# Antibody Fv designs against a DUF2190 domain-containing protein

Target sequence: MSVSYEGIGQWAATFACGGVREGQVVKVSANGTVSGCEEGDRFCGMALAVSRDGTACTVALGGMVTAAYSGGTEPAAGWINLAADGNGGVAVVSAGGRSCLAVDVDSAARTVTFVL

Starting Fv, heavy chain (HC) and light chain (LC): VH: QVQLQQSGTELKKPGASVKISCKATGYTYKKYLMEWIKQRPGHGLEWIGEIAPEDGDTNYNENFKGKATFTANTSSNTVYMQLSSLTSEDSAVYYCARTRVVDYDAYWGQGTLVTVSA VL: DIVMTQSQKFMSTSVGDRVSVTCKASQNVGNSLAWYQEKPGQSPKTLIYSASNRHSGVPDRFTGSASGTDFTLTITNVQSEDLAEYFCQQRYNNPHTFGGGTKLEIK

Backbone model:
Amino acid sequence: MSVSYEGIGQWAATFACGGVREGQVVKVSANGTVSGCEEGDRFCGMALAVSRDGTACTVALGGMVTAAYSGGTEPAAGWINLAADGNGGVAVVSAGGRSCLAVDVDSAARTVTFVL
Amino acid sequence: QVQLQQSGTELKKPGASVKISCKATGYTYKKYLMEWIKQRPGHGLEWIGEIAPEDGDTNYNENFKGKATFTANTSSNTVYMQLSSLTSEDSAVYYCARTRVVDYDAYWGQGTLVTVSA
Amino acid sequence: DIVMTQSQKFMSTSVGDRVSVTCKASQNVGNSLAWYQEKPGQSPKTLIYSASNRHSGVPDRFTGSASGTDFTLTITNVQSEDLAEYFCQQRYNNPHTFGGGTKLEIK
Repeated sequence: MSVSYEGIGQWAATFACGGVREGQVVKVSANGTVSGCEEGDRFCGMALAVSRDGTACTVALGGMVTAAYSGGTEPAAGWINLAADGNGGVAVVSAGGRSCLAVDVDSAARTVTFVL
Repeated sequence: QVQLQQSGTELKKPGASVKISCKATGYTYKKYLMEWIKQRPGHGLEWIGEIAPEDGDTNYNENFKGKATFTANTSSNTVYMQLSSLTSEDSAVYYCARTRVVDYDAYWGQGTLVTVSA
Repeated sequence: DIVMTQSQKFMSTSVGDRVSVTCKASQNVGNSLAWYQEKPGQSPKTLIYSASNRHSGVPDRFTGSASGTDFTLTITNVQSEDLAEYFCQQRYNNPHTFGGGTKLEIK
């Protein structure tokens, strides 16, 4: 039996963007604009969809998302600090980043599901 | 290549304070942690704490709260540790270590000897 | 606090040998473990980060491995310059504690 986290309580908004891919964490880089994150950045959300010309994206700002993870610390369920890993996903950090509630970790897929 | 240069040897009297600097040169990540480590003969290595200079976040070992204070000057790539109310127990070599935020790969400074004597 | 135990304080070996330095965590620390080398008169240097990843410039004769809470630094083809003290450190929880160290002597 599997549990779905998609669509549960997400809040999303559309931003201007450039070079953003679906499924990557993003940050606000200017008024009404998001960009991809550099390593260690505090992300604001995750890009859910990108327009055909790549100039706009729908960003999840609240609710649960699933991101790829990397870095030196395996995420655990519970309260953890996450920052961008620089490759579109997240990494656990000891300082900086943002506190997130991780609800599921798939070590085989290297993904973590957490509350924004 | 990352290189860390710490300030020189300090000779202090009990009750004084000292401020140690740690400056990075060479290739560096913009987001990093600067950690501080105490080494006394026979006592191994003690983690004092860390600062994330770009974010301003600090974490202190409970045993060093009130003793150590971290500050940073990000424009000069320099981090500082101040030790207050020095006692003979504070006589040690103090290291800084610059770690990559996401995987904690570290570069160590050369160490700073602090000697506290009457 | 997480206690990092290096049960062997001293080890003696010969050039060309294989040695293993061990470190045991008092609780699960995942892969959040590093190995450092401190040669006489020098500052510590990183050998291994994230339990098994070699720091840039570290010879491949240094290998880190983990089984549960048991961590091992293996040195193959030991060289005379490997005379040093070896420390583990966990970075899973504050405070990021170190093991007590293992001094390796080369005959």

The site consisted mainly of three target segments: the acidic E38–D41 loop, the G71–E74 loop, and A91–G97, which runs from a strand into a loop. In the starting Fv, HC CDR-H3 reached all three, while CDR-H2 hydrogen-bonded to S94 and G96. Numbering is sequential along each chain, and residues without an HC or LC prefix belong to the target. All structures and outcomes here are computed predictions, untested by experiment. Each design was compared with the parent, the best sequence up to that point.

## 1. HC V102→F and HC D103→S

Predicted affinity fell sharply with HC V102→F and HC D103→S, and no reliable pose emerged. HC V102 had packed against E39 and A91 and made a backbone hydrogen bond with G72, which HC D103 only grazed. A phenyl ring may have been too bulky there.

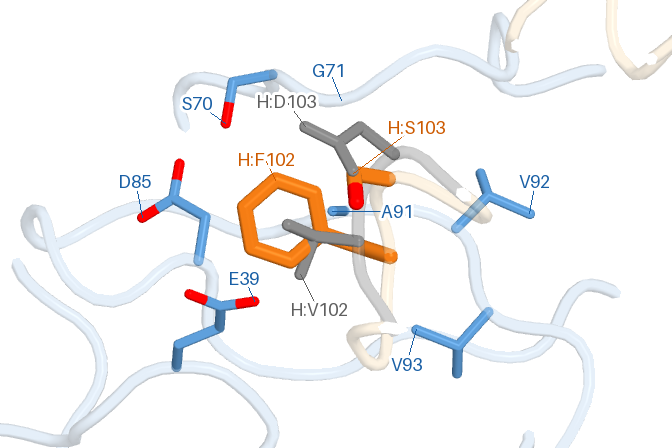
HC V102→F and HC D103→S near target E39, A91 and V93, with old side chains gray, new ones orange and target residues blue. In every panel, a dashed line is a polar contact in that particular model; the text follows the consensus of the predictions, so the two can differ.

## 2. HC A52→G and LC Y92→R

HC A52→G with LC Y92→R was predicted to impair binding severely, leaving the complex unresolved. Glycine removed the methyl group that had rested on A95 and may have loosened CDR-H2. LC Y92 had no stable target contact, so its share is unclear.

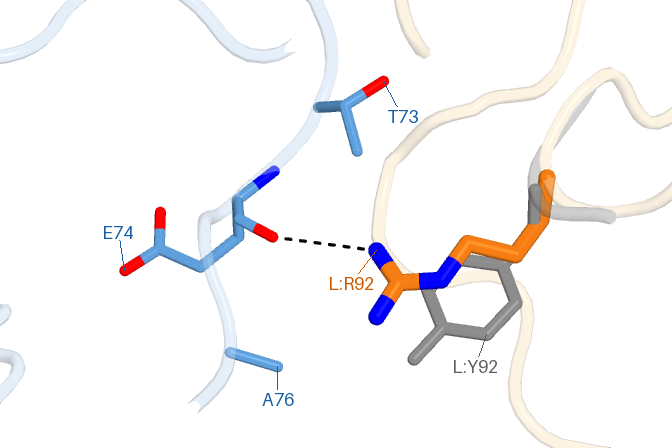
LC Y92→R near target T73, E74 and A76.

## 3. HC K31→L and HC D55→N

Combining HC K31→L and HC D55→N caused a large fall in predicted affinity, with no dependable pose. The original residues had packed on G40 and G96, respectively. Leucine plausibly suited the acidic surroundings of G40 poorly, though neither mutation was tried alone.

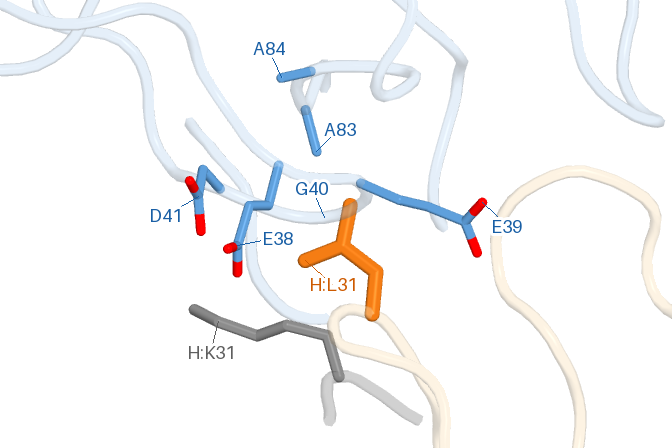
HC K31→L laid onto the parent's pose, near target E39, G40 and D41.

## 4. HC Y29→L and LC S50→Q

With HC Y29→L and LC S50→Q, predicted affinity fell. HC L29 lost the tyrosine's faint contact with E39, while the longer LC Q50 packed on G72 and LC Y92 settled against T73. These gains apparently did not offset the loss of packing between HC D55 and G96 and between HC R100 and E39.

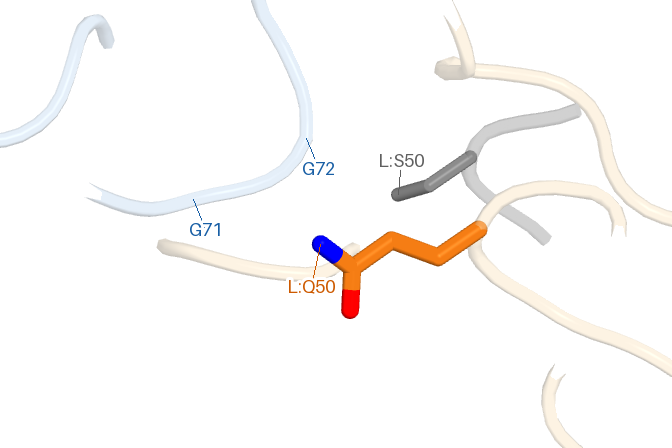
LC S50→Q beside target G71 and G72.

## 5. HC Y104→M and LC S50→A

HC Y104→M plus LC S50→A lowered predicted affinity steeply, and the Fv could not be placed with confidence. HC Y104 had packed on S94 and hydrogen-bonded to the backbone of V92 and S94, whereas LC S50 merely brushed G72. Methionine has neither ring nor hydroxyl, making it the likelier cause.

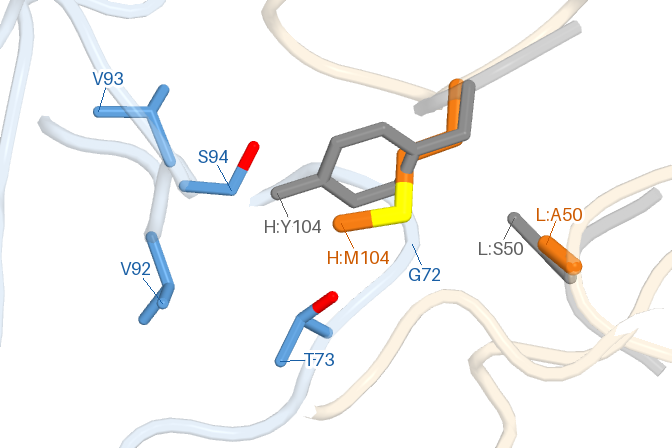
HC Y104→M and LC S50→A near target G72, V92 and S94.

## 6. HC Y104→Q and LC N31→H

The pairing of HC Y104→Q and LC N31→H was predicted to impair binding greatly and gave no trustworthy pose. Glutamine can form hydrogen bonds, but probably lacked the reach and rigidity of tyrosine along V92–S94. LC N31 had been only marginally in contact with G72.

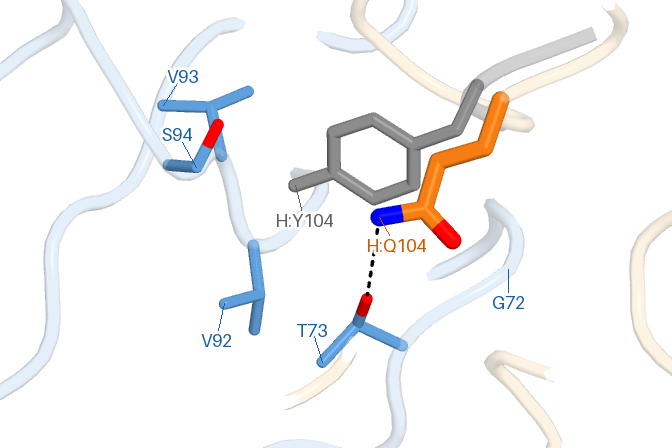
HC Y104→Q near target V92, V93 and S94.

## 7. HC Y29→R and HC V101→I

Predicted affinity rose with HC Y29→R and HC V101→I. Where tyrosine had hardly reached E39, HC R29 packed against it and formed a salt bridge. HC I101 kept the V93 contact and, with one more carbon, also reached G40. LC S32 gained a hydrogen bond to the G72 backbone. Both charge pairing and fuller packing may have helped, and this design became the parent.

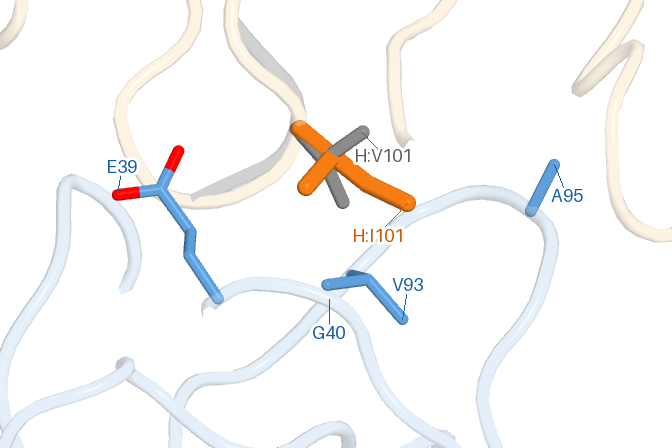
HC V101→I among target E39, G40, V93 and A95.

## 8. HC R100→S and LC Y92→W

HC R100→S together with LC Y92→W reduced predicted affinity. Serine replaced the arginine's salt bridge and packing at E39 with a hydrogen bond, and HC R29 also stopped packing there. LC W92 lay more fully against T73 than tyrosine had, but seemingly too little to compensate for the weaker hold on E39.

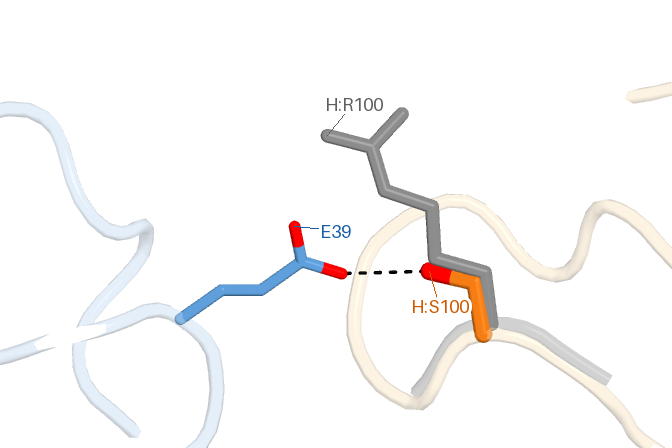
HC R100→S beside target E39.

## 9. HC K31→H and HC D103→T

HC K31→H and HC D103→T were predicted to improve binding. Histidine preserved the packing on G40 and added both packing and a hydrogen bond at D41, a natural partner for an imidazole donor. HC T103 still only skimmed G72, although removing a negative charge may have helped near this acidic site. Both mutations were carried forward.

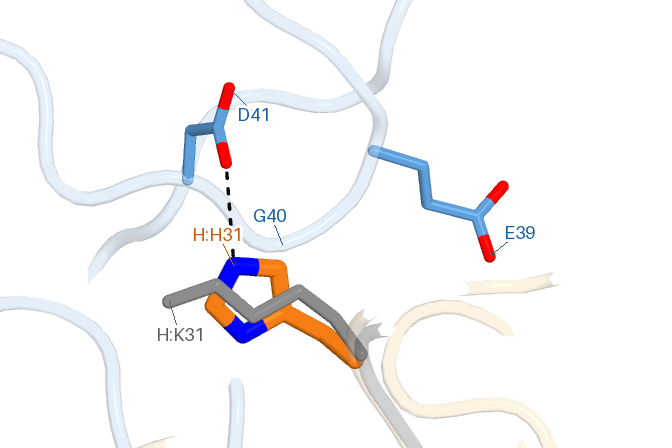
HC K31→H beside target E39, G40 and D41.

## 10. HC V102→T and LC R91→H

Predicted affinity held roughly steady with HC V102→T and LC R91→H. Threonine, shaped much like valine, kept the E39 and A91 packing and the G72 backbone bond, and added a hydrogen bond to E39. LC H91 made glancing contacts with G72 and T73, where arginine had no stable ones. The contacts do not explain the lack of gain, and the parent was retained.

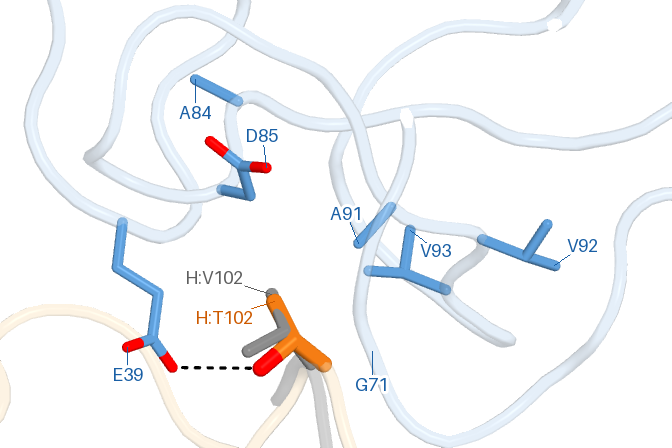
HC V102→T near target E39, A91 and V93.

## 11. LC S32→A and LC H96→F

LC S32→A with LC H96→F left predicted affinity about the same. Losing the serine hydroxyl removed hydrogen bonds to T73 and the G72 backbone. Meanwhile, LC F96 packed on S94, which histidine had only grazed, and HC Y104 regained a bond to the V92 backbone that had lapsed in the parent. Gains and losses may have cancelled, and neither mutation was kept.

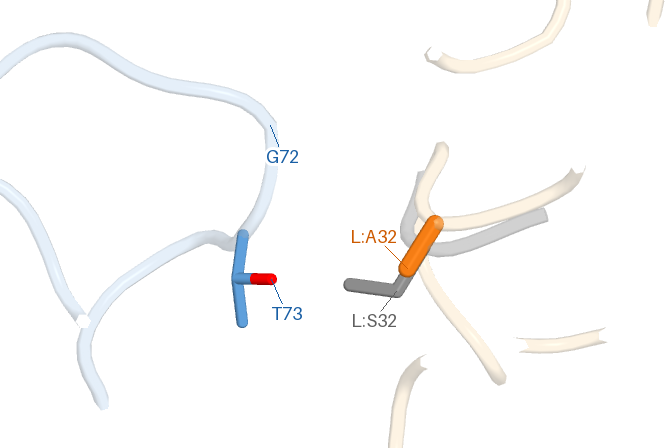
LC S32→A beside target G72 and T73.

## 12. HC V102→L and HC T103→R

A large fall in predicted affinity followed HC V102→L and HC T103→R. Leucine still packed on E39 and A91 and extended to D85, but the backbone hydrogen bond with G72 disappeared. HC R103 made no lasting target contact. The larger side chains may have pushed CDR-H3 away from G72.

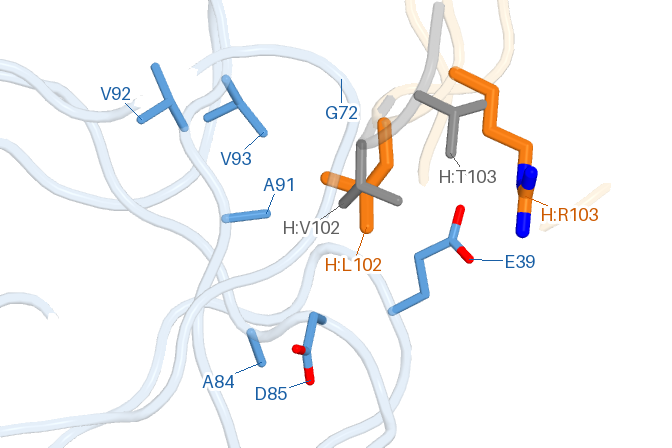
HC V102→L and HC T103→R near target E39, G72, D85 and A91.

## 13. HC L33→D and HC V102→H

HC L33→D combined with HC V102→H was predicted to impair binding heavily, and the pose became uncertain. Aspartate put a charge where leucine had packed on nonpolar A95, and histidine put a ring where valine had fitted between E39 and A91. Either could have disrupted the interface.

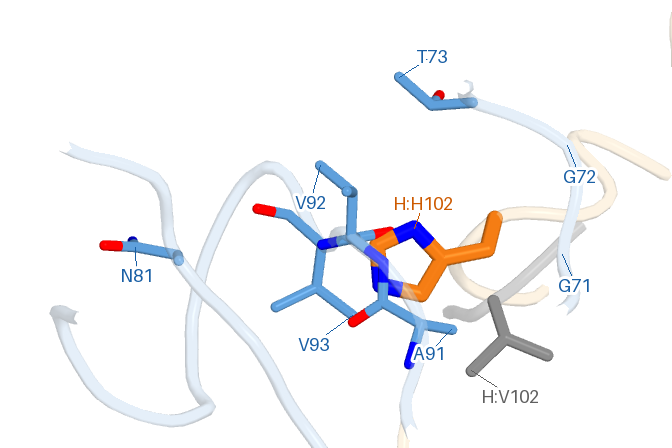
HC V102→H laid onto the parent's pose, near target G72, A91 and V93.

## 14. HC V102→T and LC N94→L

With HC V102→T and LC N94→L, predicted affinity rose. HC T102 again added a hydrogen bond to E39 while preserving valine's contacts. LC L94 lightly touched S94, where asparagine had no stable contact, and HC Y104 recovered its bond to the V92 backbone. The same threonine gave no net gain in design 10, so the accompanying LC mutation evidently mattered. This pair entered the parent.

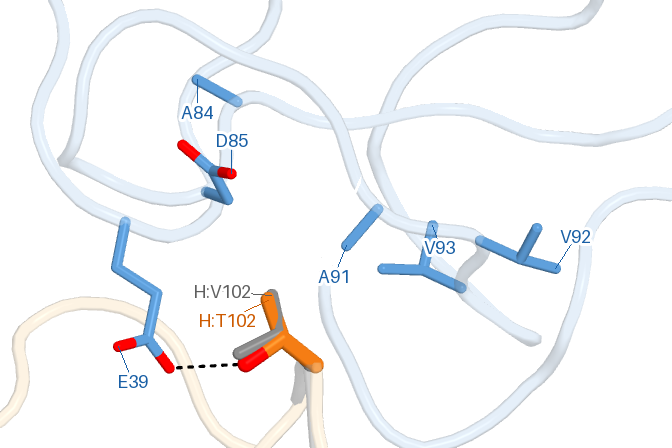
HC V102→T among target E39, A84, A91 and V93.

## 15. HC D55→M and LC N31→I

HC D55→M and LC N31→I made little difference to predicted affinity. Methionine kept the G96 contact and reached R42, and HC D57 gained packing on G96. However, LC I31 lost faint contacts with T73 and E74, and HC Y104 no longer packed on S94. The exchange appeared even, and the parent stayed.

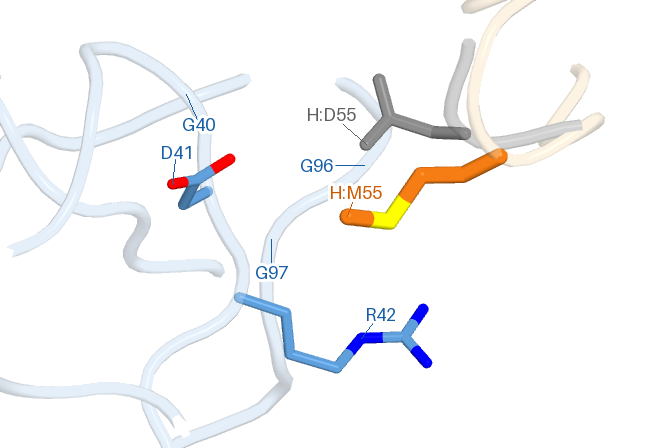
HC D55→M near target R42, G96 and G97.

## 16. HC I101→G and HC Y104→N

Predicted affinity dropped steeply with HC I101→G and HC Y104→N, and no convincing pose was found. Both original side chains had packed on V93, and the tyrosine had also bonded to the V92 and S94 backbone. Shrinking both probably stripped CDR-H3 of its grip on this segment.

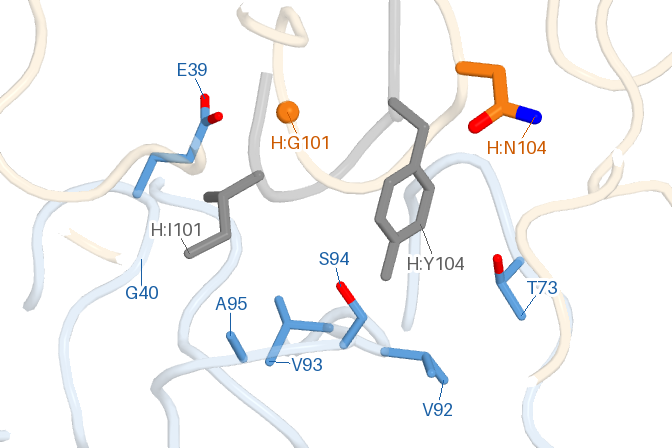
HC I101→G and HC Y104→N laid onto the parent's pose, near target V92, V93 and S94.

## 17. HC E50→D and HC Y104→H

HC E50→D and HC Y104→H were predicted to impair binding substantially. HC D50, one carbon shorter than glutamate, lost the hydrogen bond to S94. HC H104 only brushed T73 and V92, losing tyrosine's backbone bonds and its packing on V93 and S94. Both replacements appeared too short.

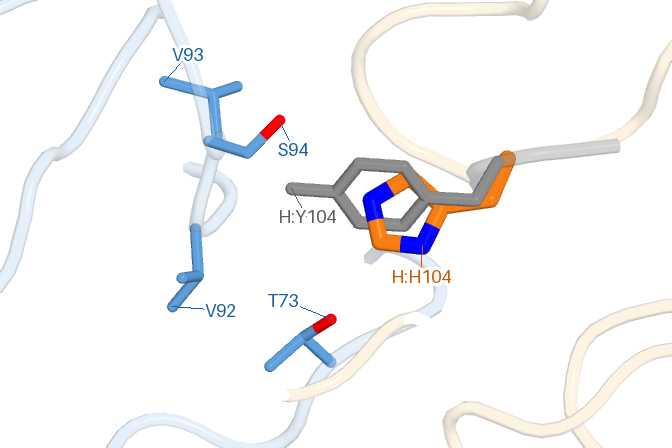
HC Y104→H near target T73, V92, V93 and S94.

## Best design and what the predictions favor

Design 14 was best overall, with a confidently modelled interface and predicted affinity far above the start. It carried HC Y29→R, HC K31→H, HC V101→I, HC V102→T, HC D103→T and LC N94→L.

Final sequence: VH: QVQLQQSGTELKKPGASVKISCKATGYTRKHYLMEWIKQRPGHGLEWIGEIAPEDGDTNYNENFKGKATFTANTSSNTVYMQLSSLTSEDSAVYYCARTRITTYDAYWGQGTLVTVSA VL: DIVMTQSQKFMSTSVGDRVSVTCKASQNVGNSLAWYQEKPGQSPKTLIYSASNRHSGVPDRFTGSASGTDFTLTITNVQSEDLAEYFCQQRYNLPHTFGGGTKLEIK

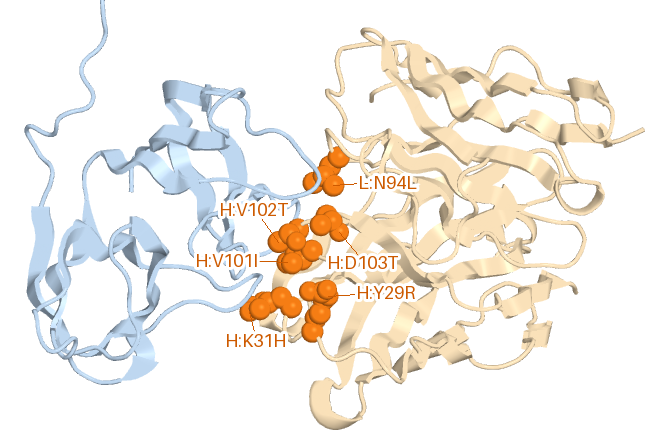
The final complex, with the target pale blue, the binder pale orange and side chains that differ from the start as orange spheres.

The predictions favored positive charges and hydrogen-bond donors facing the acidic loop. HC R29 and HC R100 formed salt bridges with E39, and HC H31 hydrogen-bonded to D41. HC K30 also paired with D41, despite lying near the like charge of K27.

Along V92–G96, they favored tyrosine at HC 104, a branched hydrophobe at HC 101 against V93, and retaining the hydrogen bonds of HC E50, HC D57 and HC N59. HC 102 suited a small β-branched residue, valine or threonine, that preserved the backbone bond with G72. HC 55 and LC 32 appeared more tolerant.

Because mutations came in pairs, individual blame remains an inference. The clearest things to avoid were replacing HC Y104 and enlarging HC 102, since every such design was predicted to bind far more weakly.